Q: What surface of the target does the binder cover?

A: The target is the bacterial protein YahA. The binder, a nanobody, covers its N-terminal helix, a nearby arginine and a loop with an exposed backbone. Structures and binding outcomes here all come from computation, and none is measured.

Q: The target sequence is: MIAQTILQQIGGRRFAAMTGSRDFINMGNGLRMSLAKNKTSANRLDITYDEGLDLYNMRFYRKTFSKKTFECNTKDIAGYEGVYCDMLEDIFTQVTGLYTRF

The starting nanobody is: QVQLQESGGGLVQAGGSLRLSCAASGRSVSDYGMGWFRQAPGKEREFVATISVIGGRTYYTDSVKGRFTISRDNAKNTVYLQMNSLKPDDTAVYYCAASHYLDRPLTRASEYAYWGQGTQVTVSS

Predicted starting complex, target first:
């Protein structure tokens, strides 16, 4: 399963404990997570697998629900294409300011 | 899309055992948080048991702890509910459900995206 592979590559339970990320969701083609408070307004990260390149895309975004309009709103914060699996943690820290290891 | 089909329900005497099966098709059960819910006549659907993807963590509603066991057989693409020491209060339609969440036991029906049709379990005294 690609979602479980991505989670292992980004650090698994260590990553979740260190960053406070939670609610990991299998997207079919990737992994979605909820982000803890960080230096950006992003509260979600999608990591999707590009099968043709054997590389990942990362999408940091904010998803909110307006009680006034009863609408979900999505705002892209940062995006990275063609990411090697060993760069997932570094990009995560660069964007969020949250460390993935001691 | 995963499709779920329950089986193994039936009539059983109090104190007896049943094993429910939830056969999956279209996708692997290893990709989903899996749960069992039940609904007795005139009552709301209630959580029974769940098993997470990550860590295979299980959680049970209090009334079934120590009597019921949820398990997963990836080779058969099937989830089971072993029900021991059955009581008349366990009488219900049992539903299998699958969730996209990976990292925790899920006890709310709203967290499950895919549902089976249900299988009847009747426990007589």

How do they meet?

A: With residues numbered sequentially rather than by an antibody scheme, the binder's CDR1 lies by target M1, Q4 and N26, its CDR2 by Q4, L7 and R13, and its CDR3 along the loop from D23 to N26.

Q: What does L102A do in the binder's CDR3?

A: Predicted affinity falls. L102 packs against target F24, I25 and N26, and its backbone hydrogen-bonds to that of F24. With alanine there is no reliable pose, perhaps because a methyl group buries too little hydrophobic surface.

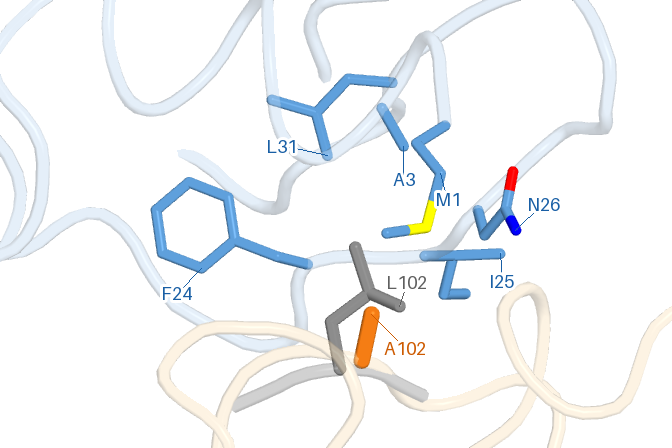
Binder L102A near target F24, I25 and N26, with the old side chain gray, the new one orange and target residues blue. Dashes in these pictures mark polar contacts in a single prediction; a bond that most other predictions lack is treated as absent in the text.

Q: And L102V at the same position?

A: The calculation disfavors it, and the binder's placement becomes uncertain. Valine is hydrophobic but shorter, and it branches next to the backbone, so it may not reach where leucine does.

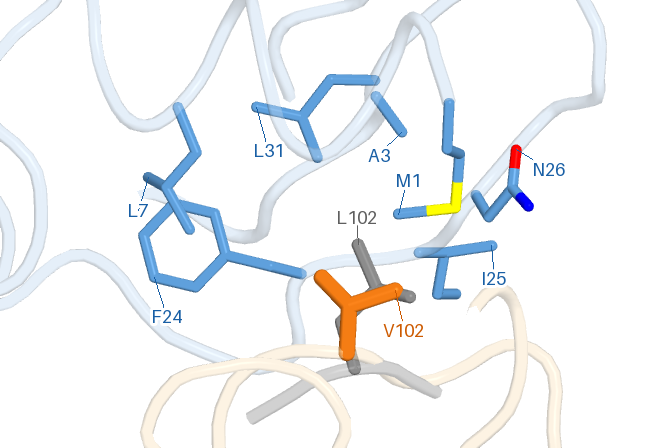
L102V beside target L7, F24, I25 and N26.

Q: What about S30G in CDR1?

A: Computed binding is essentially unchanged. Binder S30 has a backbone hydrogen bond to target Q4, whereas glycine only grazes that residue, so the bond seems to count for little. The starting nanobody remains the best design so far.

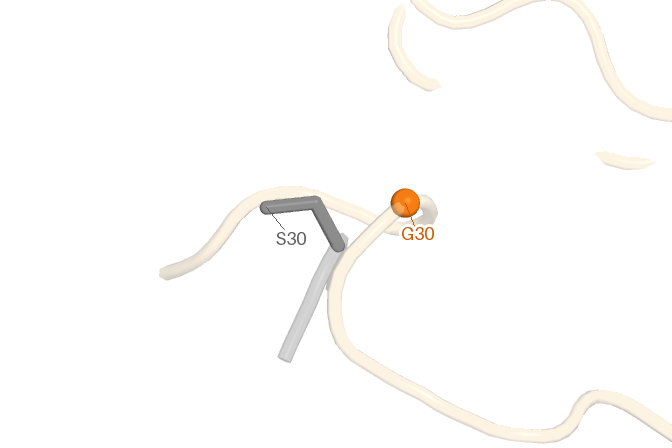
S30G, with no target residue near enough to draw.

Q: Suppose D31Y in CDR1 is combined with L102A?

A: The pair is expected to reduce affinity. Binder D31 rests on target M1 and makes a backbone hydrogen bond to N26, while L102 lies against the target loop. The double mutant has no dependable pose, but L102A does that alone, so tyrosine's effect is unknown.

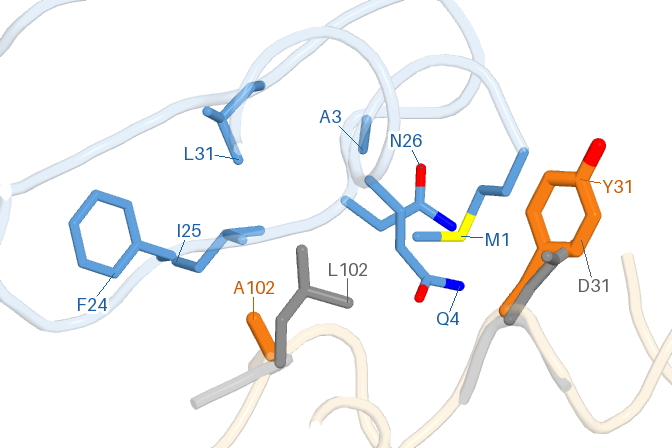
D31Y and L102A laid onto the earlier pose, near target M1, Q4, F24 and N26.

Q: How do L102S and R104N fare together in CDR3?

A: Computed binding goes down, with no clear docking position. Small, polar serine gives up leucine's hydrophobic bulk, and neutral asparagine cannot keep the salt bridge from binder R104 to target D23. Either loss could be responsible.

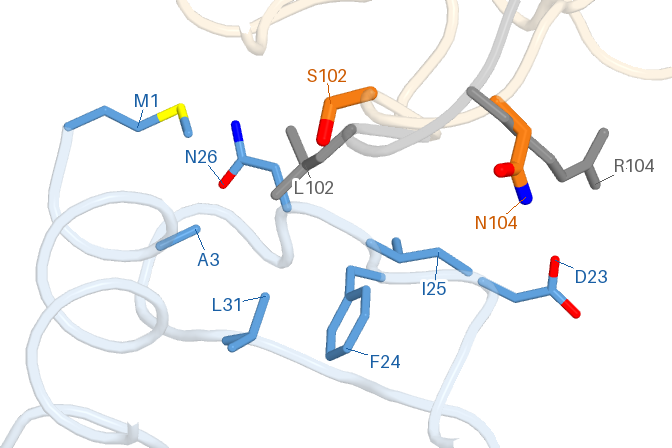
L102S and R104N laid onto the earlier pose, near target D23, F24, I25 and N26.

Q: What happens with D31L alone?

A: It is predicted to be harmful. Leucine could in principle pack on target M1 and keep the backbone bond to N26, yet no convincing complex emerges. Aspartate's small, charged side chain may better suit the polar groups at the start of the target's helix.

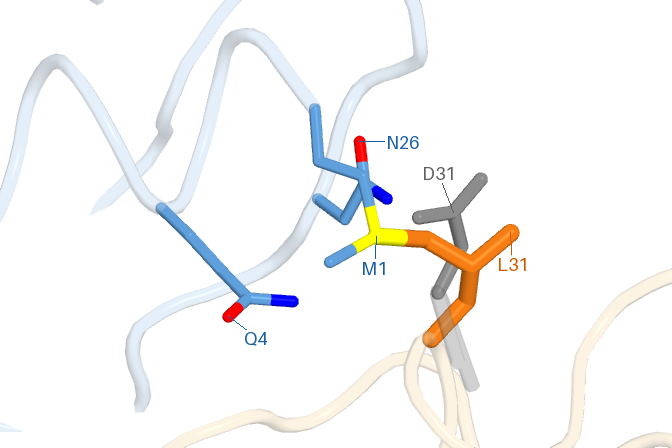
Binder D31L near target M1, Q4 and N26.

Q: And Y101N in CDR3?

A: Predicted affinity rises, making this the best design so far. Tyrosine lies against target D23 and I25, while asparagine keeps only I25. Elsewhere, binder I54 gains packing on target F24, and binder H100 on N26. Removing the bulky ring may let the neighboring residues settle closer.

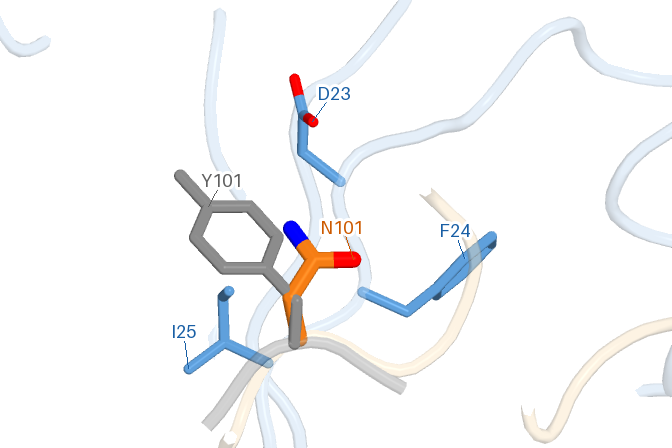
Y101N beside target D23, F24 and I25.

Q: With N101 in place, what does L102V do?

A: Computed binding drops sharply. Here leucine packs on target F24 and pairs with its backbone, and valine again leaves the pose unresolved. The need for leucine's shape seems to persist with the new neighbor.

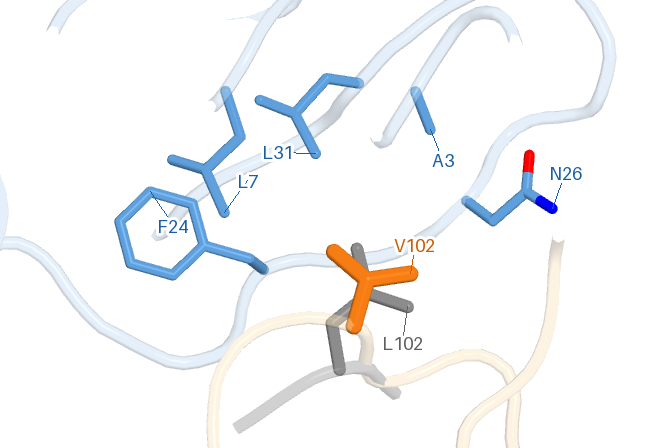
L102V in the N101 design, near target A3, L7, F24 and N26.

Q: What about G55R in CDR2?

A: The calculation strongly disfavors it. Binder G55 just brushes target R13, and arginine yields no trustworthy pose. A long, positive side chain beside another arginine would plausibly be repelled.

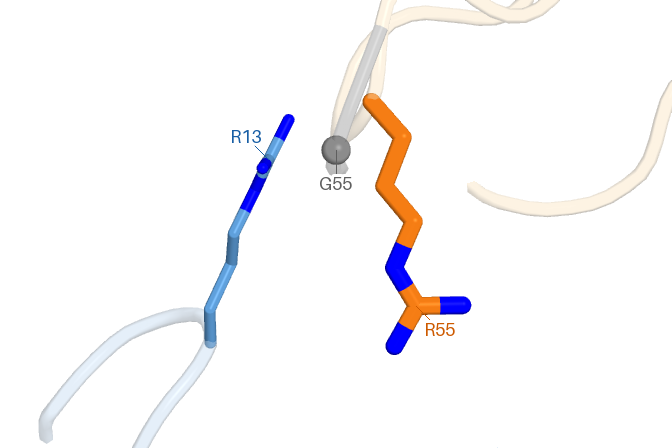
G55R next to target R13.

Q: How does Y32R in CDR1 turn out?

A: It is expected to reduce affinity greatly. Binder Y32 has no consistent contact with the target, yet the mutant cannot be placed with confidence. The contacts don't explain this, though the ring might support the binder's own loops.

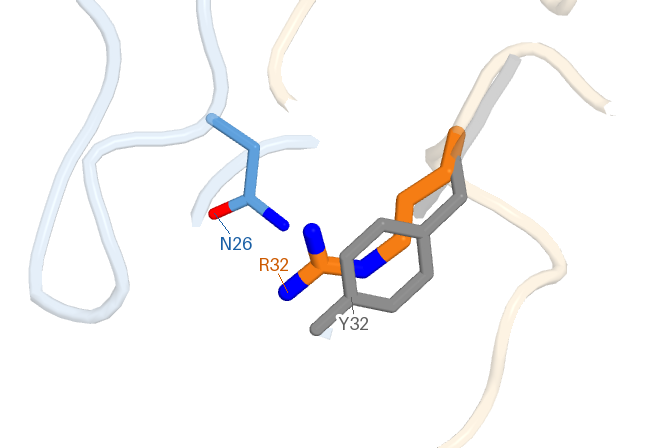
Y32R laid onto the earlier pose, near target N26.

Q: What does G55D do?

A: Computed binding goes up markedly, and this becomes the best design so far, with N101 retained. Where glycine scarcely meets target R13, aspartate packs against it and forms a salt bridge. Set beside G55R, this suggests that opposite charge is what matters.

Binder D31 also gains a hydrogen bond to the backbone of target I2, and binder I54 packs on G12. Meanwhile, binder H100 loses its packing on N26, and binder R57 comes close to the like-charged R13.

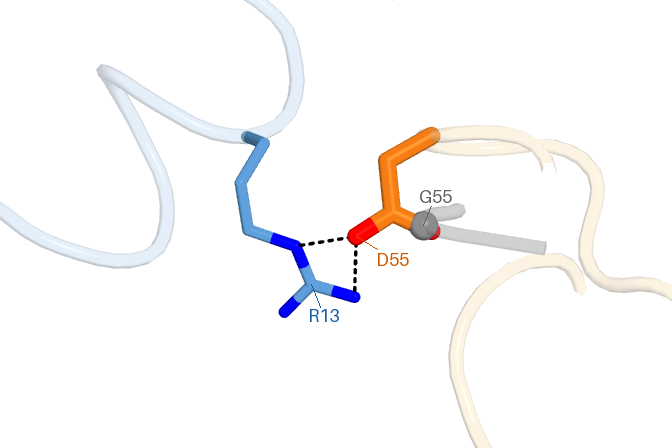
G55D next to target R13.

Q: And R108G, further along CDR3?

A: Predicted affinity falls steeply. Neither arginine nor glycine touches the target steadily, so the contacts offer no explanation. One possibility is that flexible glycine loosens the shape of CDR3.

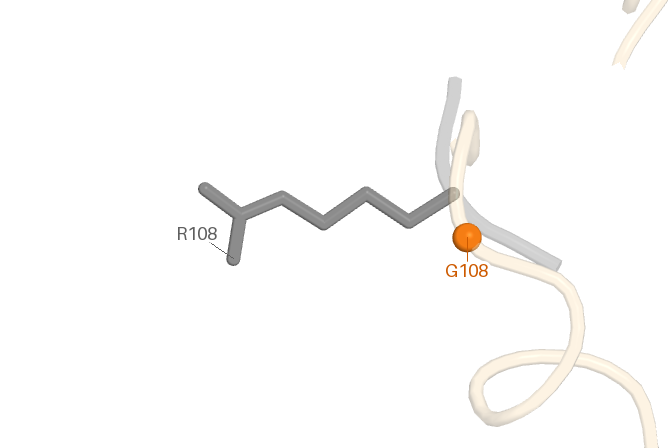
R108G, with no target residue within drawing range.

Q: How does L102A fare in the design carrying D55 and N101?

A: It is predicted to be very harmful. Leucine now sits against target A3, L7 and F24, a hydrophobic patch spanning helix and loop, and keeps its backbone bond to F24. Alanine gives no settled pose, probably because it leaves that patch unfilled.

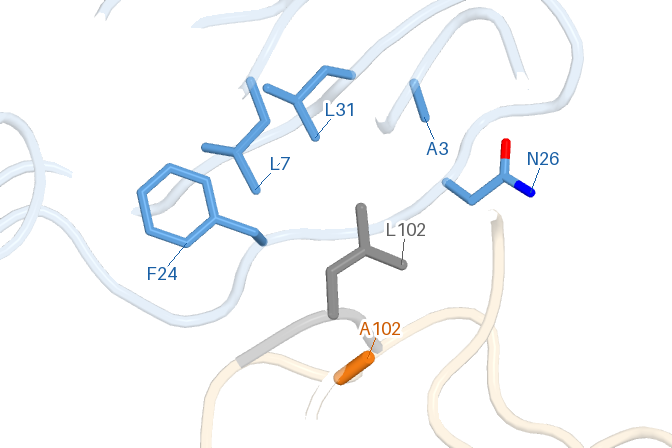
L102A in the D55 design, near target A3, L7 and F24.

Q: And L102F?

A: Computed binding goes down a long way, again without a credible pose. Phenylalanine is hydrophobic, but its rigid ring may not fit among target A3, L7 and F24. Since both smaller and larger residues are disfavored, the site appears to select for shape.

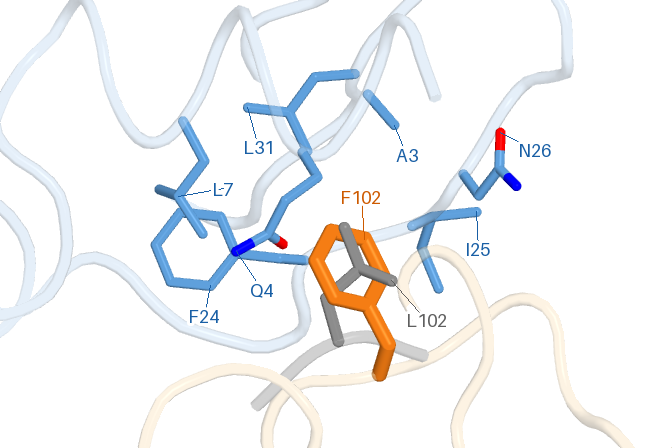
L102F near target A3, L7, F24 and N26.

Q: What about R57S in CDR2 together with H100R in CDR3?

A: Together they are expected to enhance affinity, giving a new best design so far. Serine makes no lasting target contact, but it removes a positive charge near target R13. Arginine at binder position 100 keeps histidine's two hydrogen bonds to the N26 backbone and adds packing on I25 and N26. Less repulsion and more packing are both plausible causes, and neither mutation is assessed alone.

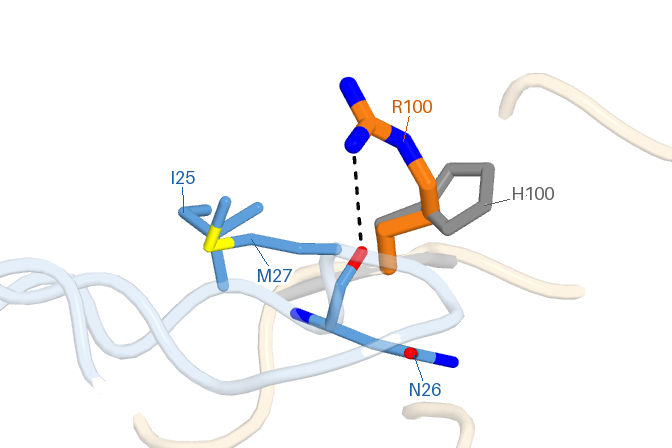
H100R beside target I25, N26 and M27.

Q: And S28G with S30H in CDR1?

A: This pair is disfavored by the calculation. Binder S28 skims target M1, and S30 skims M1 and Q4. Histidine packs on M1 and hydrogen-bonds to its backbone, while glycine has no regular contact. The added contacts don't account for the decline, and the two mutations cannot be judged separately.

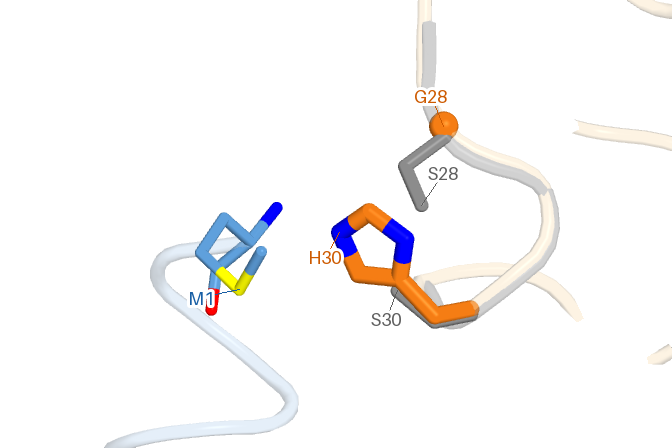
S28G and S30H near target M1.

Q: Which design comes out best overall?

A: The one carrying G55D, R57S, H100R and Y101N, which has a confidently modelled interface and far higher predicted affinity than the start.

Its sequence is: QVQLQESGGGLVQAGGSLRLSCAASGRSVSDYGMGWFRQAPGKEREFVATISVIDGSTYYTDSVKGRFTISRDNAKNTVYLQMNSLKPDDTAVYYCAASRNLDRPLTRASEYAYWGQGTQVTVSS

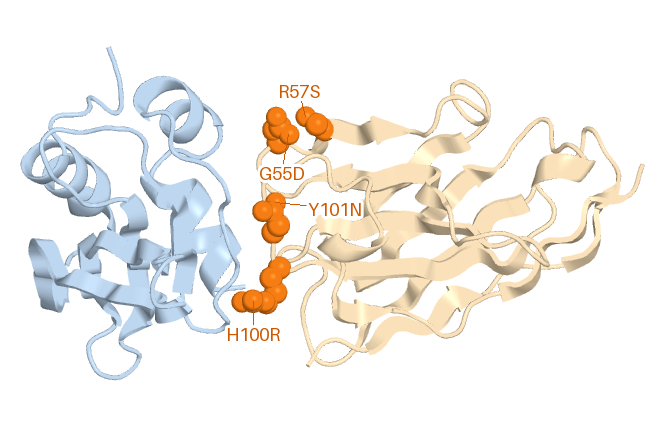
The final complex, with the target pale blue, the binder pale orange and side chains that differ from the start as orange spheres.

Q: What does this target want from a binder?

A: The predictions favor leucine at binder position 102, against target A3, L7 and F24. Around it, CDR3 grips the target loop through backbone hydrogen bonds, from R100 to N26, from L102 to F24, and from D103 to D23 and F24. At binder position 101, compact asparagine is preferred to tyrosine.

In CDR2, they favor aspartate at 55 facing target R13, perhaps helped by an uncharged residue at 57. Hydrophobic V53 covers target Q4, and I54 covers L7, G12, R13 and F24. In CDR1, aspartate at 31 hydrogen-bonds to the backbone at the target's N-terminus and is preferred to leucine.

The predictions argue against shrinking or enlarging binder L102, and against positive charge beside target R13. They also favor keeping binder Y32 and R108, although neither has a steady contact with the target.